Scientist: The target is the NAC-A/B domain of the nascent polypeptide-associated complex protein from Methanosarcina mazei.

Target sequence: GMNPAKMKQMMKQMGIDVKELKDVEEVVIKTADSNIVIENANVTIMTVQGSETYQIVGDVKEVPKSLEI

Starting binder: DTEDIFVNAPLKFKRPIVNVTRLELKSGKEFIVFYVLRKEGKLWKVRIMYLNAKGVDVNSPEVKRKVYRFLYLAIFITALEQ

Predicted starting complex, target first:
Amino acid sequence: GMNPAKMKQMMKQMGIDVKELKDVEEVVIKTADSNIVIENANVTIMTVQGSETYQIVGDVKEVPKSLEI
Amino acid sequence: DTEDIFVNAPLKFKRPIVNVTRLELKSGKEFIVFYVLRKEGKLWKVRIMYLNAKGVDVNSPEVKRKVYRFLYLAIFITALEQ
């Protein structure tokens, strides 16, 4: 895409702050029904009008916790 | 609650993209939305999962509006990053 500095400037003008987390090895999301494991993850924190959003790009594996009937 | 939709998105990524956010309703109730985007052919399949949504009507117009608005915002931001 765009020049990284110009992209950040455009996003800030839209009220979006972007911060990259370095050296993330894995992300685990535990829900009532499943564990979602994301390996080789690139994690970005985006703050949109005071609300934090996590964008994760990686190898997503969904592991159900629920027992089968 | 889980729902799947397909969207036409101009994204070059080949790996799944995950977005996690907290949304707040006018009532003050909050819930977490988890979006998993996977490219399937020319479209992207979006799995939308609602977390900590006890007592939230996920089919209400307010919830649908906030959830879909944020989804398209996230796609837009992703397209700028690529």

All structures and outcomes here are computed predictions, untested by experiment.

With the starting binder as the template, what do Phe70Leu, Thr78Trp and Glu81Val do?

Colleague: The mutant performs about the same in silico. On the binder's helix, Trp78 keeps the hydrogen bond to target Gln55 and adds contact with target Thr44 and Met46, while Val81 stays against target Met7 and Met11. Leu70 largely withdraws from target Thr53, so gains and losses may cancel.

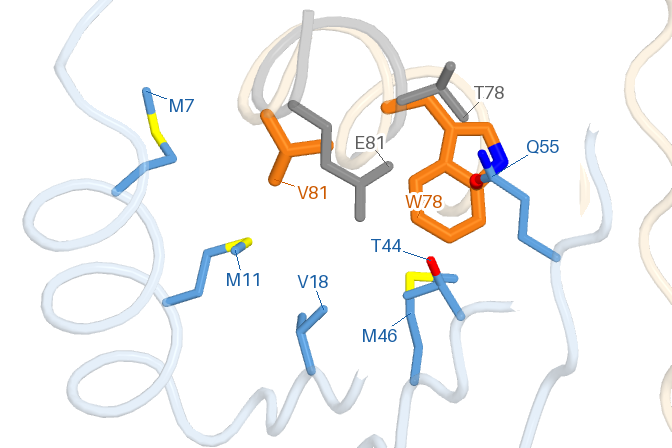
Glu81Val and Thr78Trp, with old side chains gray, new ones orange, and target residues, including Met7, Met11 and Gln55, blue. These views use one predicted model apiece and draw its polar contacts as dashes; some don't hold up in repeat predictions, and the text doesn't count them.

Scientist: What about Pro16Val?

Colleague: It roughly ties with the template. This loop residue still touches target Val60 and gains a backbone hydrogen bond to target Gly58. Valine has the amide hydrogen that proline lacks, but the bond brings no evident advantage.

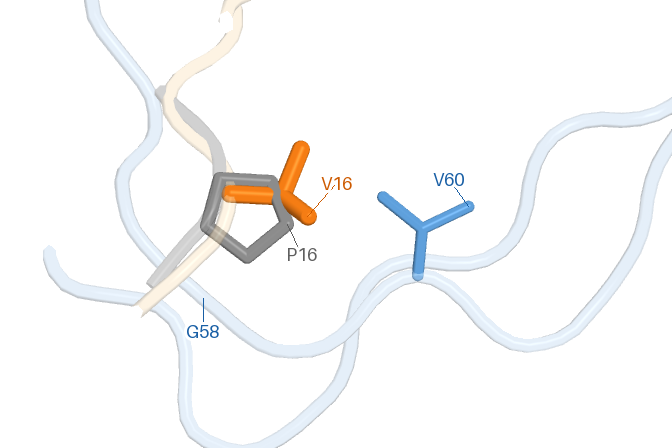
Pro16Val beside target Gly58 and Val60.

Scientist: And Pro16Ala with Glu81Leu?

Colleague: That pair outperforms the template in silico and replaces it. Ala16 also bonds to target Gly58. Leu81 meets target Met7 and Met11 as glutamate does, and a nonpolar side chain plausibly suits them better, though neither mutation can take sole credit.

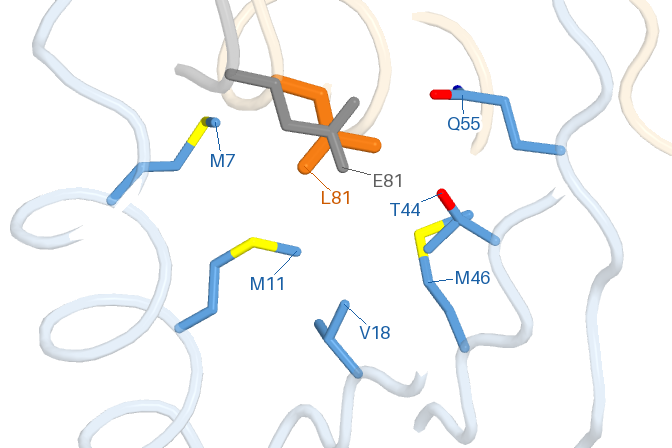
Glu81Leu near target Met7, Met11 and Val18.

Scientist: How do Ala16Pro and Thr21Asp fare?

Colleague: They underperform in silico. Proline gives up the bond to target Gly58. On the binder's second strand, Asp21 hydrogen-bonds to target Thr53, replacing threonine's bond to the backbone of target Glu52. Either mutation could be responsible.

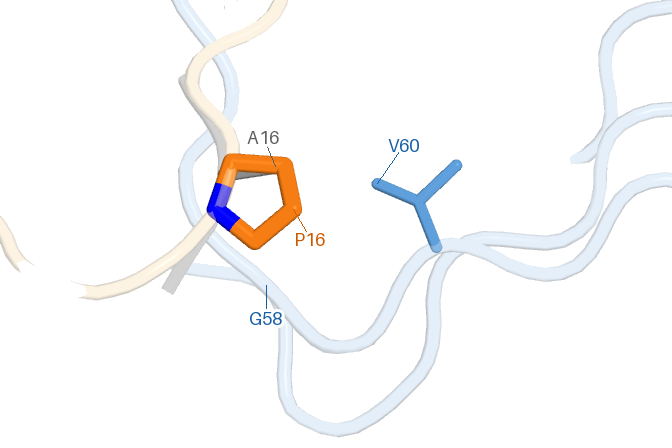
Ala16Pro beside target Gly58 and Val60.

Scientist: What happens with Arg15Tyr, Leu51Tyr and Gln82Leu?

Colleague: The mutant underperforms by a wide margin in silico and cannot be placed reliably on the target. In the template, Arg15 forms a salt bridge with target Asp59, Leu51 rests on target Thr31, and Gln82 has no lasting partner. Losing the charge pair is one possible cause.

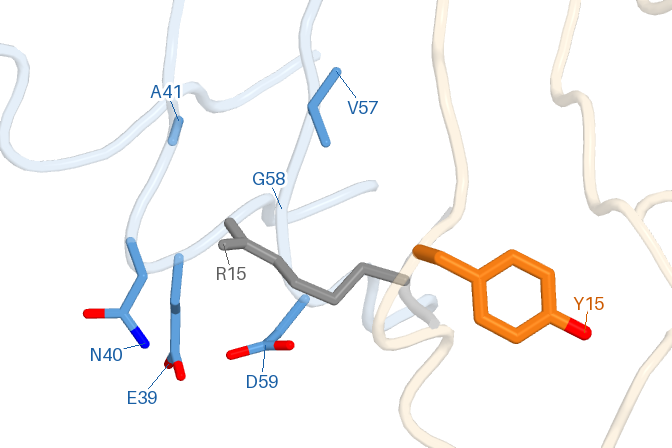
Arg15Tyr near target Asn40, Gly58 and Asp59.

Scientist: And Asn19Phe with Phe34Val?

Colleague: In silico it underperforms severely, leaving the binding arrangement uncertain. The template's Asn19 hydrogen-bonds to target Gln55, which a phenylalanine side chain cannot do, and its Phe34 touches target Ile29. This mutant cannot separate the two effects.

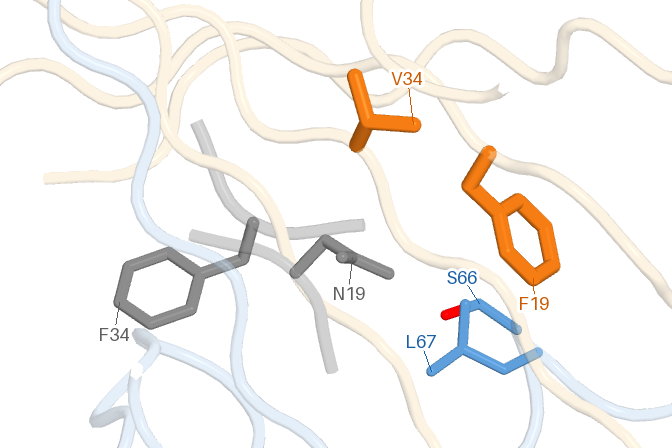
Asn19Phe and Phe34Val, with the old binder laid onto the new pose, near target Ser66 and Leu67.

Scientist: What about Ala16Asn and Leu80Tyr?

Colleague: They probably underperform in silico. Asn16 preserves alanine's contacts, while Tyr80 moves from target Met10 to Met7. Binder Asn19 also loses its bond to target Gln55, and binder Phe76 leaves target Met14, but the cause is unclear.

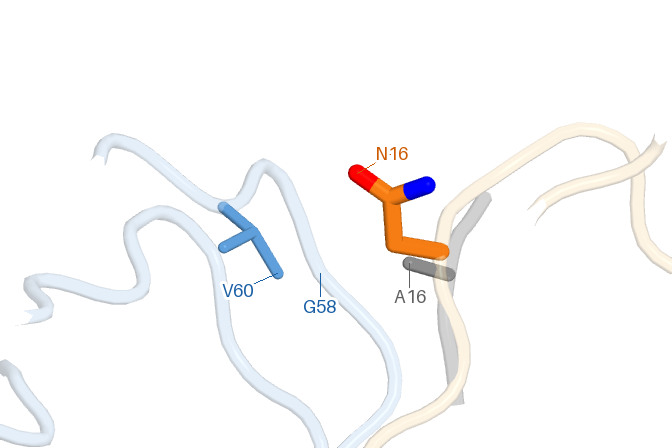
Ala16Asn beside target Gly58 and Val60.

Scientist: What do Val36Ile and Met49His do?

Colleague: Together they outperform in silico, giving a new template. On the binder's third and fourth strands, Ile36 grazes target Val60 where valine has no stable contact, and His49 trades packing against target Ile36 for a light touch on target Glu62. Binder Phe70 and Leu80 pick up target Thr53 and Met11, respectively. These modest shifts don't clearly explain the gain.

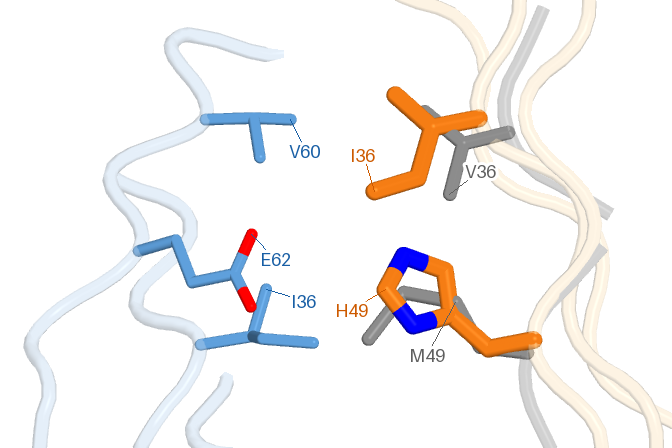
Met49His and Val36Ile near target Ile36, Val60 and Glu62.

Scientist: How about Ile17Asp?

Colleague: It underperforms the template in silico. On the second strand, Ile17 lies across target Gln55 and Val57, whereas aspartate only hydrogen-bonds to that glutamine. This suggests that nonpolar coverage is worth more here than a polar bond.

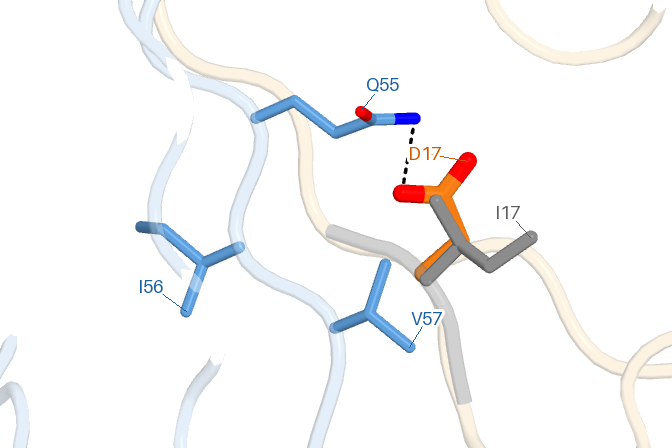
Ile17Asp beside target Gln55, Ile56 and Val57.

Scientist: And Phe34Trp?

Colleague: The computed result is essentially unchanged. The larger ring on the third strand keeps contact with target Ile36 and also reaches target Ile29, so the extra bulk seems tolerated but unrewarded.

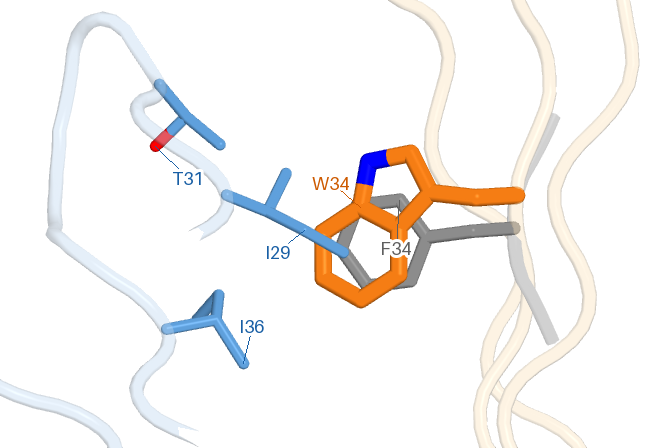
Phe34Trp near target Ile29, Thr31 and Ile36.

Scientist: What comes of Phe13Val with Thr78Asn?

Colleague: The mutant is about level in silico, so the template stays. In the loop, Val13 only brushes target Val57, which phenylalanine rests against. Asn78 retains threonine's hydrogen bond to target Gln55, apparently filling the same polar role.

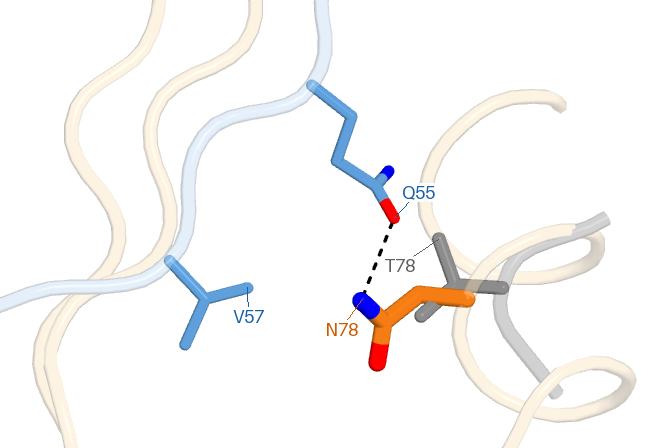
Thr78Asn near target Gln55 and Val57.

Scientist: And Ala16Tyr with Val18Ala?

Colleague: These underperform heavily in silico, with no dependable placement. The template's Val18 nestles against target Ile38 and Ile56 and pairs with the latter's backbone. Alanine may remove packing that supports this pairing, or tyrosine may crowd the loop near target Gly58 and Val60.

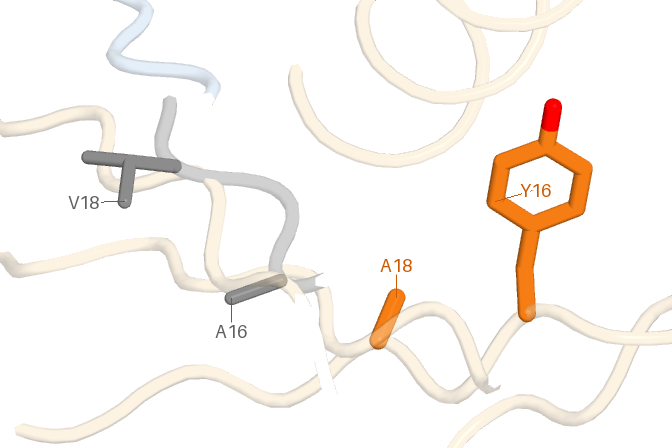
Val18Ala and Ala16Tyr, with the old binder laid onto the new pose.

Scientist: What about Arg15Thr and Ala16Leu?

Colleague: This mutant underperforms in silico. Thr15 loses the salt bridge to target Asp59 and the bond to target Asn40, and Leu16 leaves target Gly58 and Val60 for Gln55. The binder shifts, its Ile17 taking up contacts with target Ile38 and Ile56 that normally belong to binder Val18. The loop may therefore help hold the strand in register.

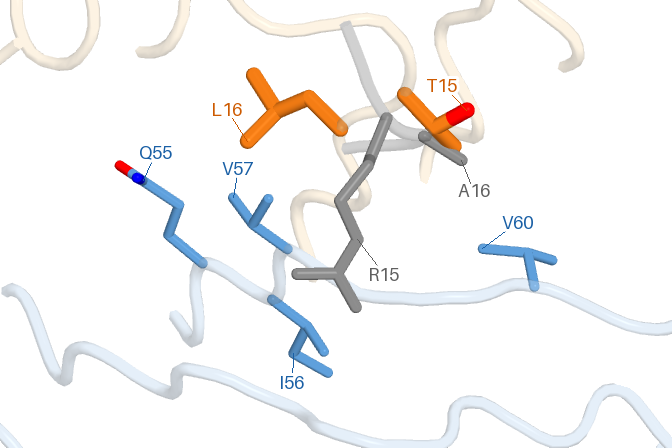
Arg15Thr and Ala16Leu, with the old binder laid onto the new pose, near target Gln55, Ile56 and Val60.

Scientist: How do Ala16Pro, Phe70Arg and Ala74Asn fare?

Colleague: The trio outperforms in silico and becomes the template. Arg70 exchanges packing against target Thr53 for a hydrogen bond to target Ser51. Asn74 settles against target Met46 and Thr53, where alanine merely skims target Gln55. Proline again forfeits the bond to target Gly58, so that bond looks dispensable. The helix mutations may supply the gain, but neither is isolated.

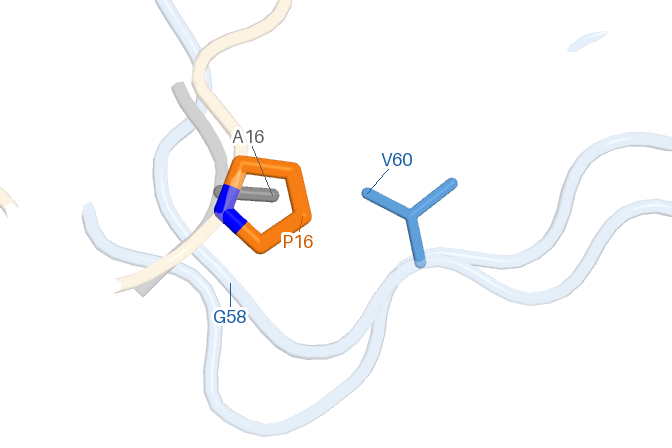
Ala16Pro beside target Gly58 and Val60.

Scientist: And Asn19Thr with Leu80Phe?

Colleague: They make little difference in silico. Thr19 touches target Gln55 as well as Thr53, and Phe80 spreads from target Met11 onto Met7 and Met10. Binder Asn74 loses its packing, perhaps offsetting those additions.

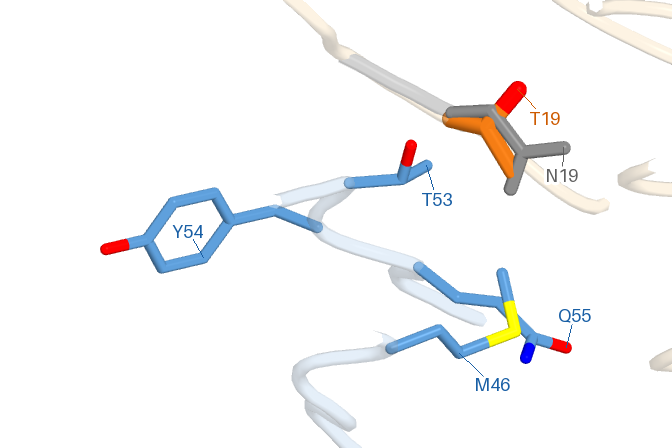
Asn19Thr near target Thr53, Tyr54 and Gln55.

Scientist: What does Val20His do?

Colleague: It is on a par with the template in silico. His20 adds contact with target Ile29 and keeps the backbone bond to target Tyr54. That strand pairing, available to either residue, may be what matters here.

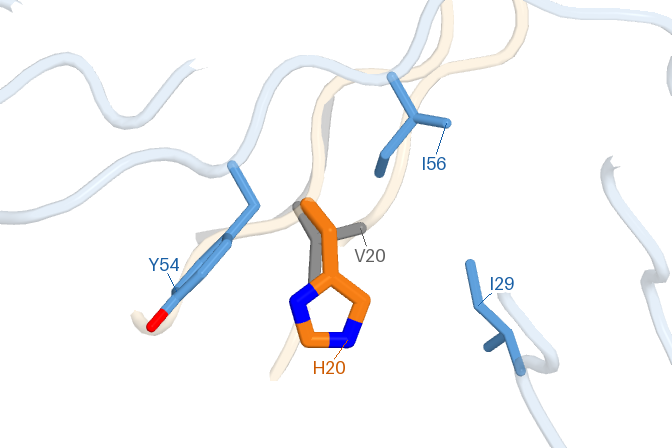
Val20His near target Ile29, Tyr54 and Ile56.

Scientist: And Phe34Val alone?

Colleague: It slightly outperforms in silico and is carried forward. Val34 keeps target Ile29 but lets go of target Thr31 and Ile36. Meanwhile, binder Ile36 reaches target Ile36 and Glu62, and binder Val18 reaches target Val60, so a smaller residue may let its neighbours settle closer. This casts suspicion on Asn19Phe in the earlier pairing, although the template differs.

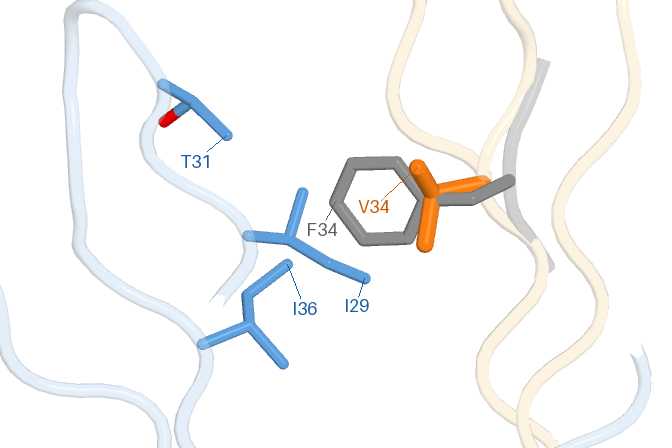
Phe34Val near target Ile29, Thr31 and Ile36.

Scientist: What about Ile77Phe with Leu80Ile?

Colleague: The pair underperforms in silico. Phe77 keeps target Ile16 but swaps target Met46 for Val48, and Ile80 loses target Met11 without finding another stable partner. All these side chains are nonpolar, so shape probably matters along this helix face.

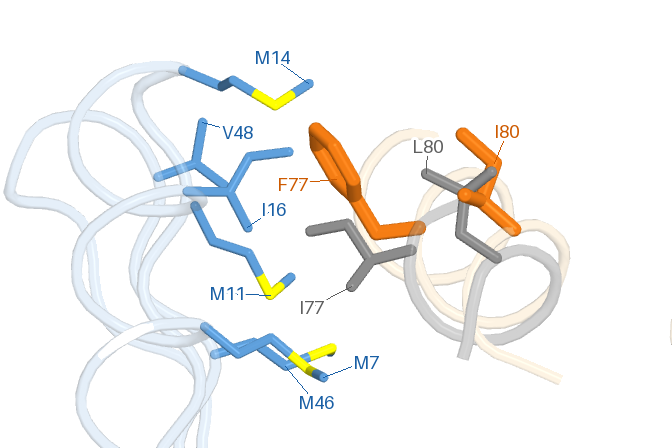
Ile77Phe and Leu80Ile near target Met11, Ile16, Met46 and Val48.

Scientist: Which design is best overall?

Colleague: The template carrying Phe34Val, Val36Ile, Met49His, Phe70Arg, Ala74Asn and Glu81Leu, with position 16 back at proline. It far outperforms the starting binder in silico, and its interface is predicted with confidence.

Its sequence: DTEDIFVNAPLKFKRPIVNVTRLELKSGKEFIVVYILRKEGKLWKVRIHYLNAKGVDVNSPEVKRKVYRRLYLNIFITALLQ

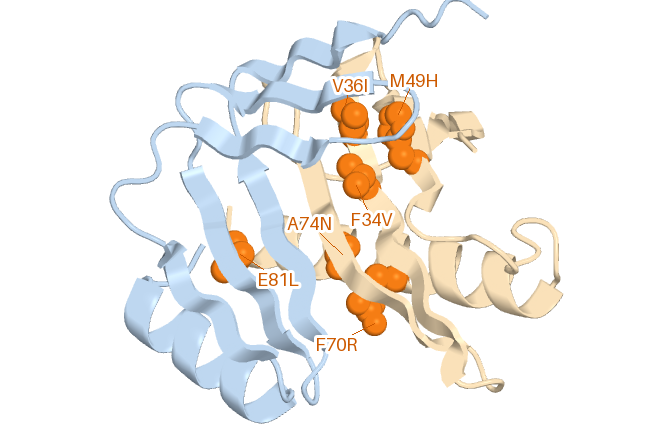
The whole final complex, with the target pale blue, the binder pale orange, and side chains that differ from the start as orange spheres.

Scientist: So what does this target want from a binder?

Colleague: The predictions favor a strand that pairs with the target's own, joining the backbones of binder Val18 and Val20 to target Ile56 and Tyr54. Branched nonpolar side chains suit binder positions 17 and 18, and small polar ones suit 19 and 21. Around this strand, binder Arg15 pairs with target Asp59, while binder Arg47 and His49 engage target Glu62. Nonpolar residues at binder positions 34 and 36 cover target Ile29 and Ile36, with a slight preference for valine at 34.

On the binder's helix, the favored combination puts polar Arg70, Asn74 and Thr78 opposite target Ser51, Thr53 and Gln55, and aliphatic Ile77, Leu80 and Leu81 against the target's methionine-rich surface.

The predictions argue against aspartate at binder position 17. With less certainty, since these mutations come in combinations, they also disfavor replacing Arg15, shrinking Val18, putting phenylalanine at 19, or pairing Phe77 with Ile80. Added bulk or an extra hydrogen bond does not by itself ensure better predicted binding.